Shaping a minibinder against a Streptomyces ester cyclase

The target is an ester cyclase from Streptomyces, or possibly one domain of it, and the binder is an 80-residue helical miniprotein.

Target sequence: MTRAEELARRFYEAFDTDNPDLLDETLATNWTPQPPVPGNPGGPEGQKQTLRMLHSVFEDLRYTVEEVVVSGDTAAVRARLSGRQTGEFLGVPPTGRHIEMMTMEIHHIAADRISTTWHVEDFFGALQQMTGPAPA

Starting binder: MKYSEEQIKEIKEEVDEVLSKYAKENFPGFDPSVVYDQLKSLAEDPDIIGEEAFFLAFKFQVEFAYKVAPTEKMKEFLEQ

Predicted complex (target, then binder):
Amino acid sequence: MTRAEELARRFYEAFDTDNPDLLDETLATNWTPQPPVPGNPGGPEGQKQTLRMLHSVFEDLRYTVEEVVVSGDTAAVRARLSGRQTGEFLGVPPTGRHIEMMTMEIHHIAADRISTTWHVEDFFGALQQMTGPAPA
Amino acid sequence: MKYSEEQIKEIKEEVDEVLSKYAKENFPGFDPSVVYDQLKSLAEDPDIIGEEAFFLAFKFQVEFAYKVAPTEKMKEFLEQ
């Protein structure tokens, strides 16, 4: 396993195991999400804030890496975030439903840390699960 | 790149319009611009991995928009 893949997988492990201290070992001090997350300072402390928010919104949170593609100091990841929605998410009050949301990230590595992460999340899919017909 | 910049622009404008209307009608508390900003940032990554990841994420959005309001351009994109 390459170092880029190790760092990329640790990014998700921190969330999956509710272990924010892993982010100190994984993210550069000046780590920057692209686009920036409103109200979030970036860096390890910013991502710990996101970790805490997701665990407050979802019970039994899991963040499963499904695919990693590495090229040099870049790792692209397809992952699946899941849990039971017990807090407000995306403006939707708690539903108690199991939600699964795909995410995709591109992590750039510099100085043995993730320095930048481009990110997309399947917010429309999550919204539809929270507000649409209950699954059969 | 499998698609021209013009093809991507046309499909993206169509998808954004469909998804903005859908979000306004169904999720009034959700601002869909966050999704568009994410794809824009990803499209600006110069790496070959960034280009491939952009197309995968963009295809995902086209699939959702097609479910909501199918168009011929979306269909052609998804069949490629």
């Amino acid at each position: 396993m390459t170092r880029a893949e190790e760092l990329a997988r640790r990014f998700y492990e921190a969330f999956d195991t509710d272990n924010p201290d892993l982010l100190d070992e994984t993210l550069a001090t000046n780590w920057t999400p692209q686009p920036p997350v409103p109200g979030n300072p970036g860096g390890p402390e910013g991502q710990k804030q996101t970790l805490r928010m997701l665990h407050s919104v979802f019970e039994d949170l899991r963040y499963t890496v499904e695919e990693v593609v590495v090229s040099g100091d870049t790792a692209a990841v397809r992952a699946r975030l899941s849990g039971r929605q017990t807090g407000e998410f995306l403006g939707v009050p708690p539903t108690g439903r199991h939600i699964e949301m795909m995410t995709m990230e591109i992590h750039h590595i510099a100085a043995d840390r993730i320095s930048t992460t481009w990110h997309v999340e399947d917010f429309f899919g999550a919204l539809q699960q929270m507000t649409g017909p209950a699954p059969a | 790149m499998k698609y021209s910049e013009e093809q991507i622009k046309e499909i993206k404008e169509e998808v954004d319009e469909v998804l903005s209307k859908y979000a306004k009608e169904n999720f009034p508390g959700f601002d869909p611009s966050v999704v568009y900003d994410q794809l824009k940032s990803l499209a600006e990554d110069p790496d070959i991995i960034g280009e491939e990841a952009f197309f995968l994420a963009f295809k995902f959005q086209v699939e959702f928009a097609y479910k909501v309001a199918p168009t011929e351009k979306m269909k052609e994109f998804l069949e490629q």

The target's site spans a set of strands bearing Met104, Ile106 and Trp118 through Glu121, a helix bearing Phe123, Phe124, Leu127 and Gln128, and loop residues such as Pro35. All structures and binding changes here are computed predictions, not measurements. Each candidate is compared with the baseline, the best design so far.

The first candidate is A23S, in the binder's first helix, where Ala23 rests against target Phe124. It comes out behind in the prediction, with no reliable bound pose. A hydroxyl may be poorly accommodated beside that nonpolar ring.

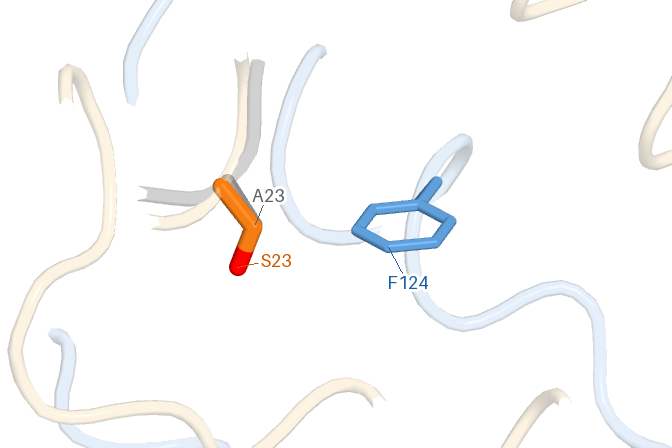
A23S beside target Phe124, with the old side chain in gray, the new one in orange and target residues in blue. In every panel, a dashed line is a polar contact in that particular model; the text goes by what most predictions agree on, which may be fewer bonds.

In the second helix, S41L replaces a serine that only grazes target Gln34, Pro35 and Trp118. The calculation strongly disfavors it and cannot place the binder with confidence. Leucine probably needs more room than this spot offers.

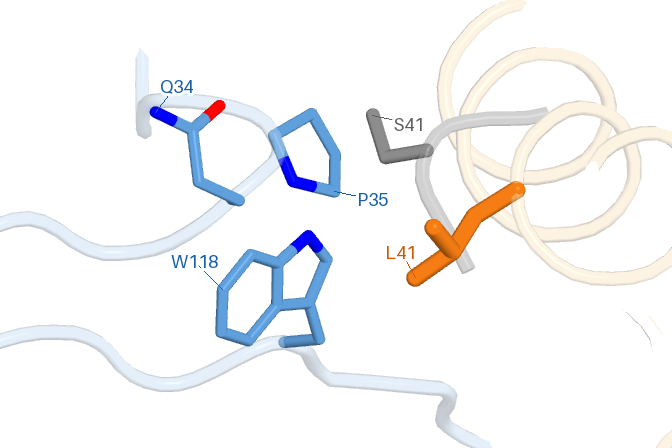
S41L with target Gln34, Pro35 and Trp118.

A53S alters a third-helix alanine that sits on target Ile106. It is predicted to impair binding severely, and no dependable pose emerges. Burying a hydroxyl against a hydrocarbon side chain likely costs hydrogen bonds to water with nothing in return.

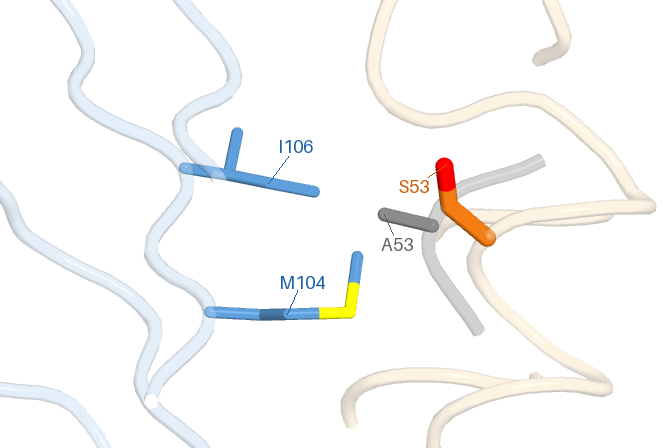
A53S with target Met104 and Ile106.

Leu19, in the binder's first helix, also leans on target Phe124, and L19I swaps it for its isomer. The candidate is far inferior by the score, its pose uncertain. Isoleucine is just as greasy but branches closer to the backbone, so shape seems to matter here.

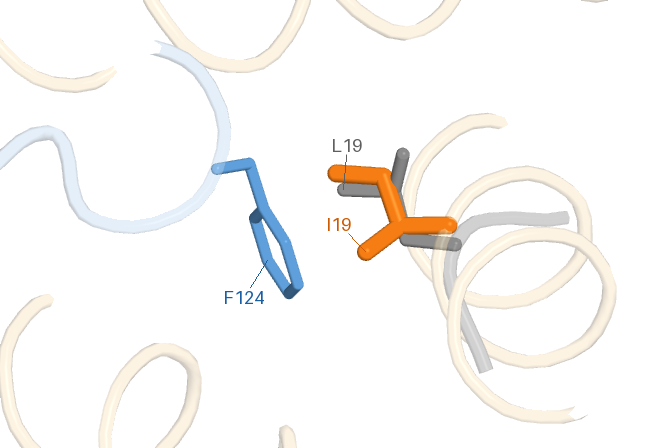
L19I beside target Phe124.

D47E lengthens a binder loop residue that brushes target Thr74 and His108. The prediction is essentially unchanged. Glu47 makes no lasting contact, and gains and losses elsewhere appear to cancel. The baseline keeps its aspartate.

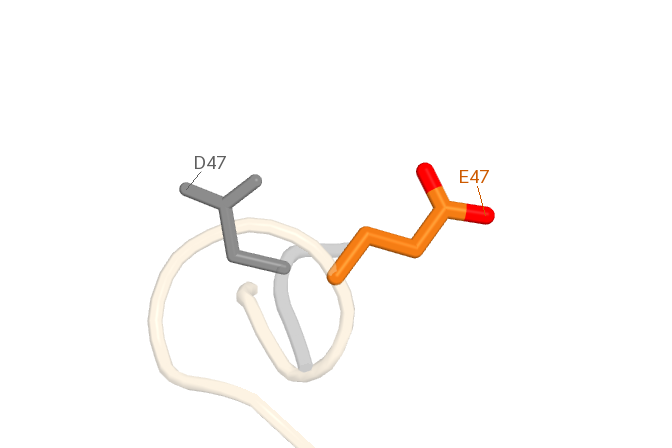
D47E, with the old binder laid onto the new pose and no target residue close enough to draw.

Next is F30E, in the loop after the first helix, where Phe30 nestles among target Leu90, Phe123, Phe124 and Leu127. This is expected to reduce affinity sharply, and the binder finds no convincing placement. The likely cause is trading a well-packed ring for a charge in oily surroundings.

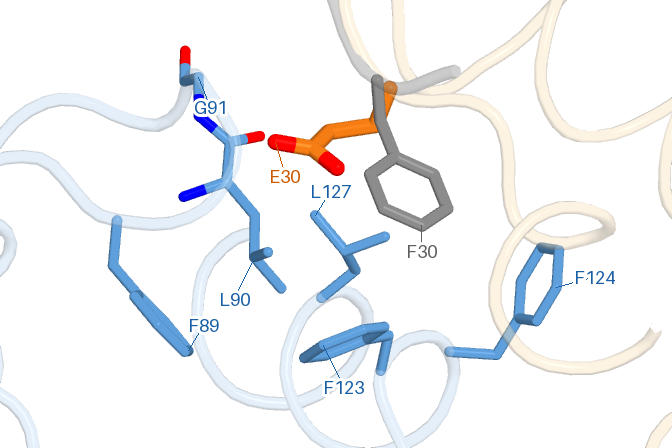
F30E, laid onto the earlier design's pose, with target residues including Leu90, Phe123, Phe124 and Leu127.

F64K puts lysine in the third helix, where Phe64 touches target Phe124 and Gln128. It falls far behind in the prediction, without a trustworthy pose. A positive charge may be unwelcome so near Phe124.

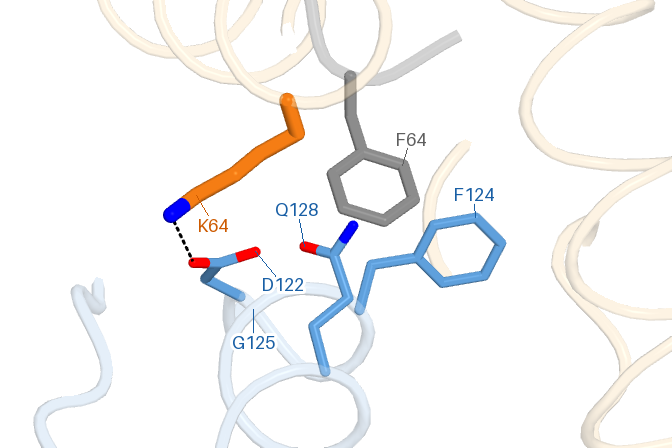
F64K with target Asp122, Phe124, Gly125 and Gln128.

Gln38, in the binder's second helix, lies against target Pro35, His119 and Val120 and hydrogen-bonds to His119 and Glu121, including the latter's backbone. Q38I replaces it with isoleucine. The calculation heavily disfavors the change and leaves the pose unresolved. Isoleucine's side chain cannot form those hydrogen bonds, a plausible explanation.

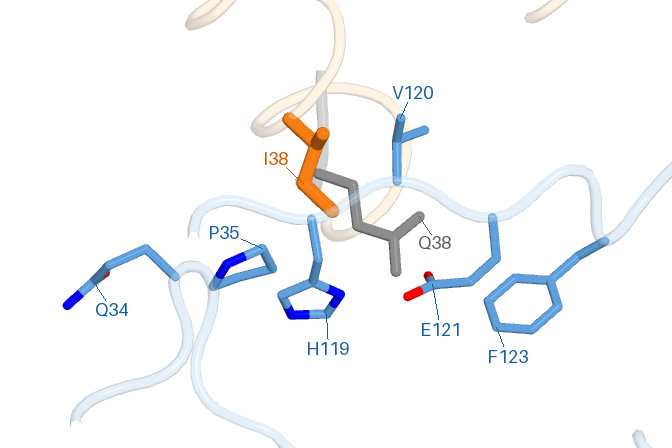
Q38I with target residues including Pro35, His119, Val120 and Glu121.

F27Y adds a hydroxyl to a binder loop ring that lies over target Phe124, Leu127 and Thr131. It is predicted to improve binding and becomes the baseline. Tyr27 keeps that packing and adds a hydrogen bond to the backbone of target Gln128. The ring's tip apparently reaches a place where a polar group has a partner.

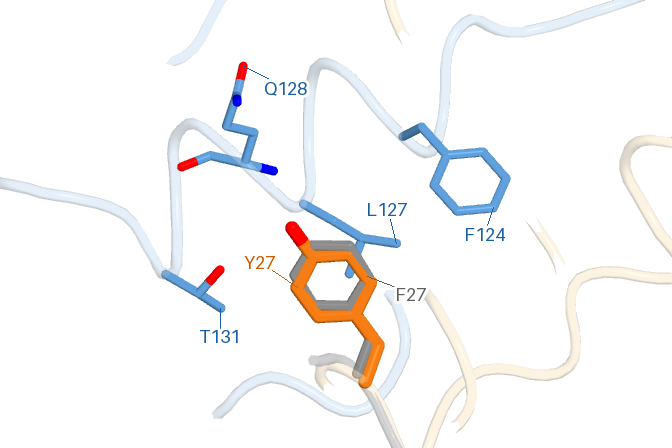
F27Y with target Phe124, Leu127, Gln128 and Thr131.

F64Q revisits binder Phe64, which in this baseline no longer touches the target consistently. The candidate is superior by the score and is carried forward, giving F27Y/F64Q. Gln64 settles against target Asp122, while binder Phe60 gains contact with target Thr103 and Val120. A neutral polar side chain may suit this spot better than a ring or a charge, although lysine was tried on a different baseline.

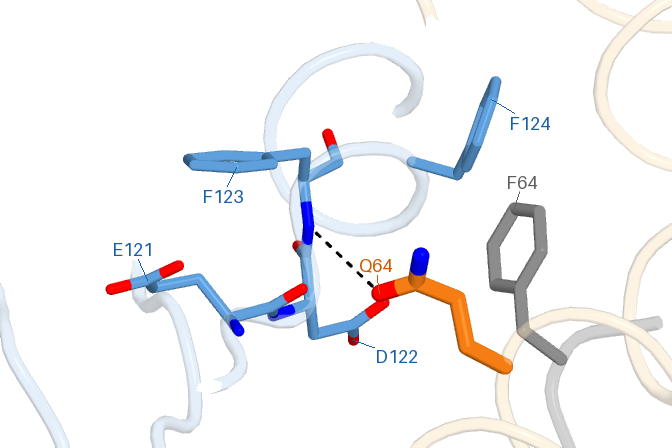
F64Q, with the old binder laid onto the new pose, and target Glu121, Asp122, Phe123 and Phe124.

V18A trims a first-helix valine that has no regular contact with the target. It is favored by the calculation, so the baseline becomes V18A/F27Y/F64Q. Ala18 does not engage the target either, but binder Tyr27 now hydrogen-bonds to target Thr131, and the backbone of binder Ile48 to target Thr74, while some third-helix contacts lapse. The benefit is presumably indirect, perhaps through alanine's preference for helices or a shift in the binder's own packing.

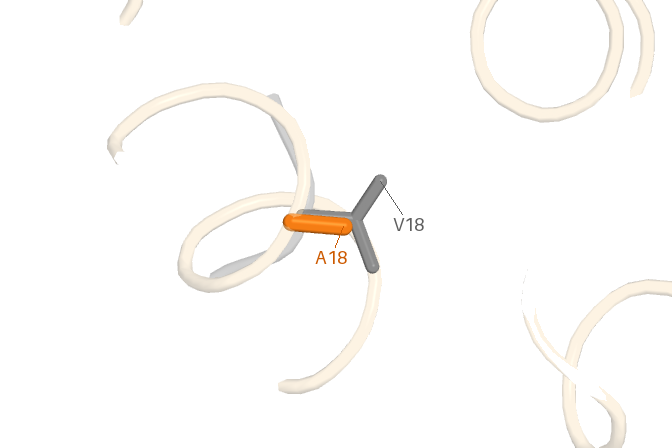
V18A, with no target residue close enough to draw.

E79G changes a fourth-helix glutamate that likewise makes no steady target contact. The candidate is inferior by the score. Gly79 stays off the interface, yet binder Gln61 loses its hydrogen bond to the backbone of target Glu121. Glycine may loosen the helix, but the contacts do not show how the effect travels.

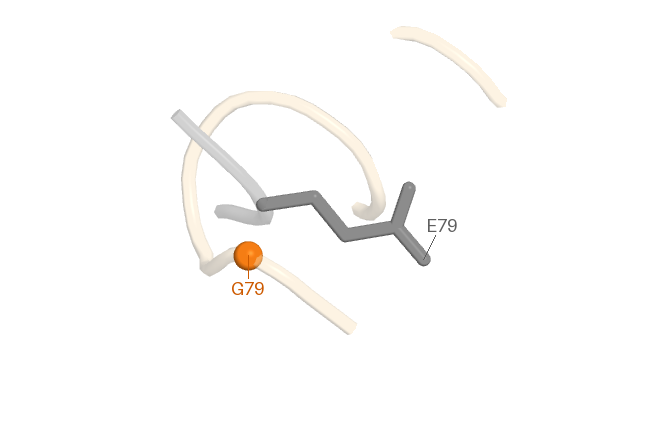
E79G, with no target residue near enough to be shown.

Y22F removes the hydroxyl from a first-helix tyrosine that touches target Phe124 and hydrogen-bonds to Gln128. The calculation rates it about level, and the baseline stands. Phe22 still meets Phe124, and binder Tyr27 picks up contact with Gln128, so the lost hydrogen bond looks dispensable.

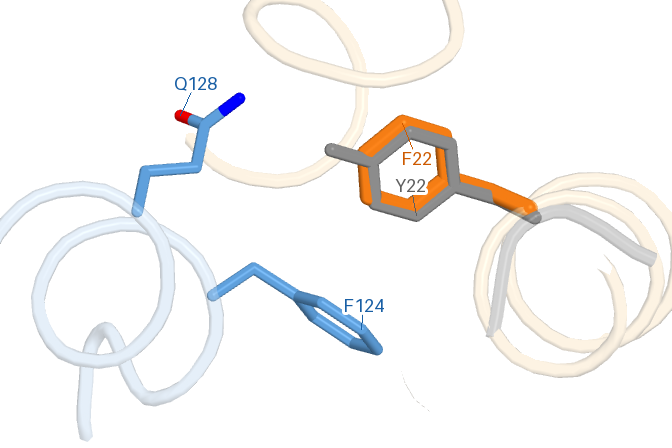
Y22F with target Phe124 and Gln128.

A57I enlarges a third-helix alanine that faces target Ile106. A large drop in affinity is expected. Ile57 reaches target Met104, Glu105, Ile106 and Val120, but the hydrogen bonds from binder Ile48 and Gln61 disappear. The extra bulk probably props the helix out of position, so touching more of the target need not mean fitting it better.

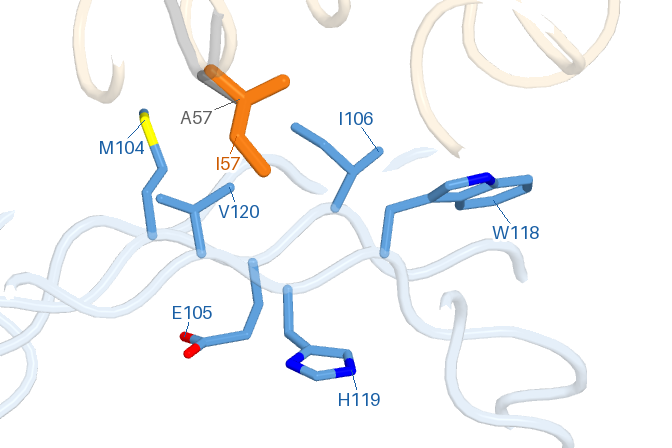
A57I with target residues including Met104, Glu105, Ile106 and Val120.

In the second helix, V35K replaces a valine that now only skims target Phe124. It comes out well behind in the prediction. Lys35 contacts target Val120 and hydrogen-bonds to the Glu121 backbone, and binder Lys67 forms a salt bridge with target Asp122. However, binder Phe30, Val34 and Asp37 lose touch with target Leu90, Phe123 and Pro35, respectively. The new polar links seem poor payment for that packing.

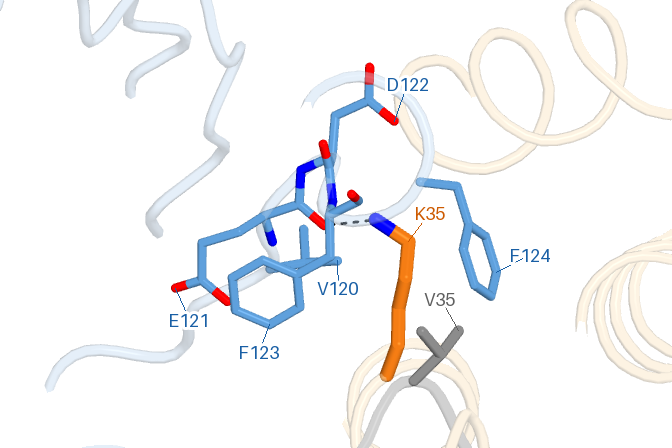
V35K with target Val120, Glu121, Asp122, Phe123 and Phe124.

F60Q exchanges a third-helix ring spread across target Met102, Thr103, Met104 and Val120. The calculation disfavors it. Gln60 holds only the methionines, and binder Gln61 again loses its bond to target Glu121. A slim polar side chain likely covers this largely nonpolar patch less well.

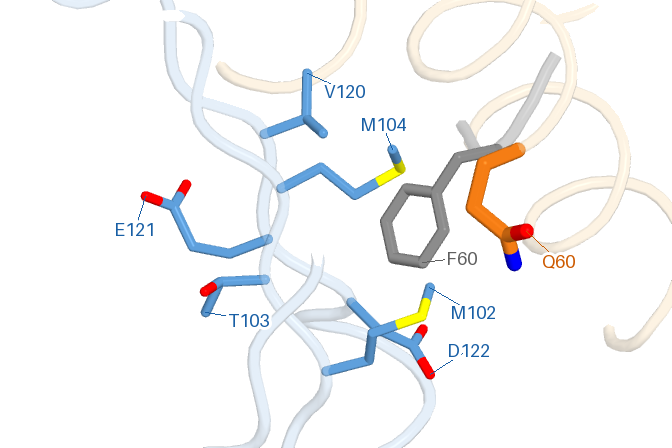
F60Q with target residues including Met102, Thr103, Met104 and Val120.

F54W enlarges another third-helix ring, one with only a glancing contact to target Ile106. It is predicted to impair binding greatly. Trp54 hardly reaches Ile106 either, and binder Ile48 loses its bond to target Thr74. These contacts do little to explain so large an effect, though tryptophan may crowd the binder's own core.

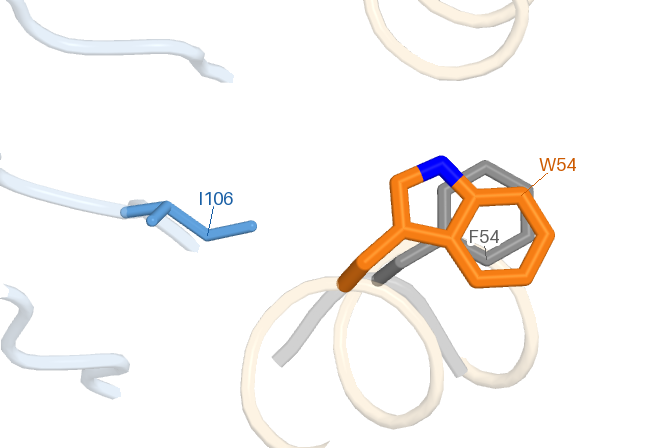
F54W beside target Ile106.

Q38L returns to binder Gln38, which in this baseline touches target Pro35, His119 and Val120 and hydrogen-bonds to Glu121. The result is much inferior by the score. Leu38 lies against target Met104, Trp118, His119 and Val120 without the hydrogen bond, and binder Phe30 slips off target Leu90 and Phe123. Together with the isoleucine result, this suggests that glutamine's amide helps set the binder's position.

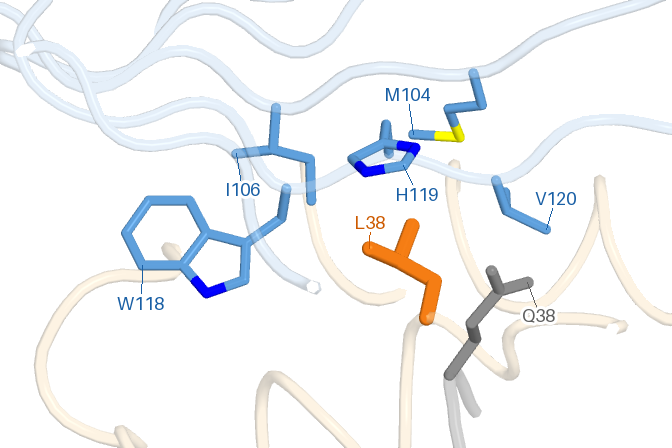
Q38L, with the old binder laid onto the new pose, and target Met104, Ile106, Trp118, His119 and Val120.

The best design overall is V18A/F27Y/F64Q, which comes out far ahead of the start and has a confidently predicted interface.

Final binder: MKYSEEQIKEIKEEVDEALSKYAKENYPGFDPSVVYDQLKSLAEDPDIIGEEAFFLAFKFQVEQAYKVAPTEKMKEFLEQ

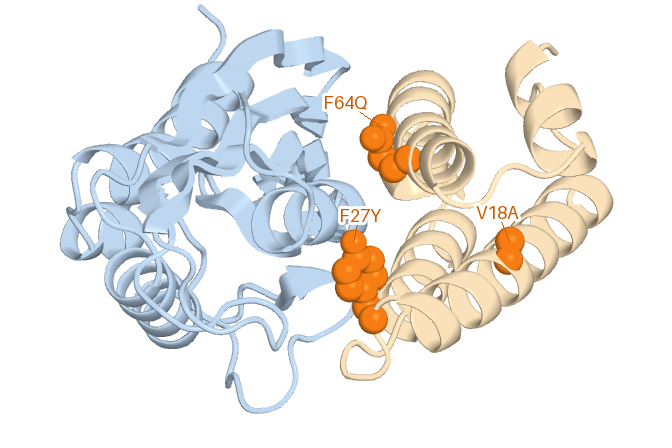
The final complex, with the target in pale blue, the binder in pale orange and side chains that differ from the start as orange spheres.

The predictions favor a snug, mostly nonpolar wrap around target Phe124 and its neighbors, built from binder Leu19, Ala23, Phe30 and a ring at position 22. Tyrosine at binder position 27 adds a hydrogen bond to the target's helix. Against the strands, they favor small alanines at binder positions 53 and 57 over target Ile106, a broad ring at 60 over the methionines, and glutamine at 38 bonding to target Glu121. Neutral glutamine suits binder position 64 beside target Asp122, and alanine is preferred to valine at 18, away from the interface.

The changes to avoid, by the same predictions, are charges at binder positions 30 and 35, lysine at 64, hydroxyls at 23 and 53, and extra bulk at 41, 54 and 57. Isoleucine at 19, aliphatic replacements at 38 and glycine at 79 are also disfavored. On this target, new contacts appear to help when they leave the surrounding fit largely intact.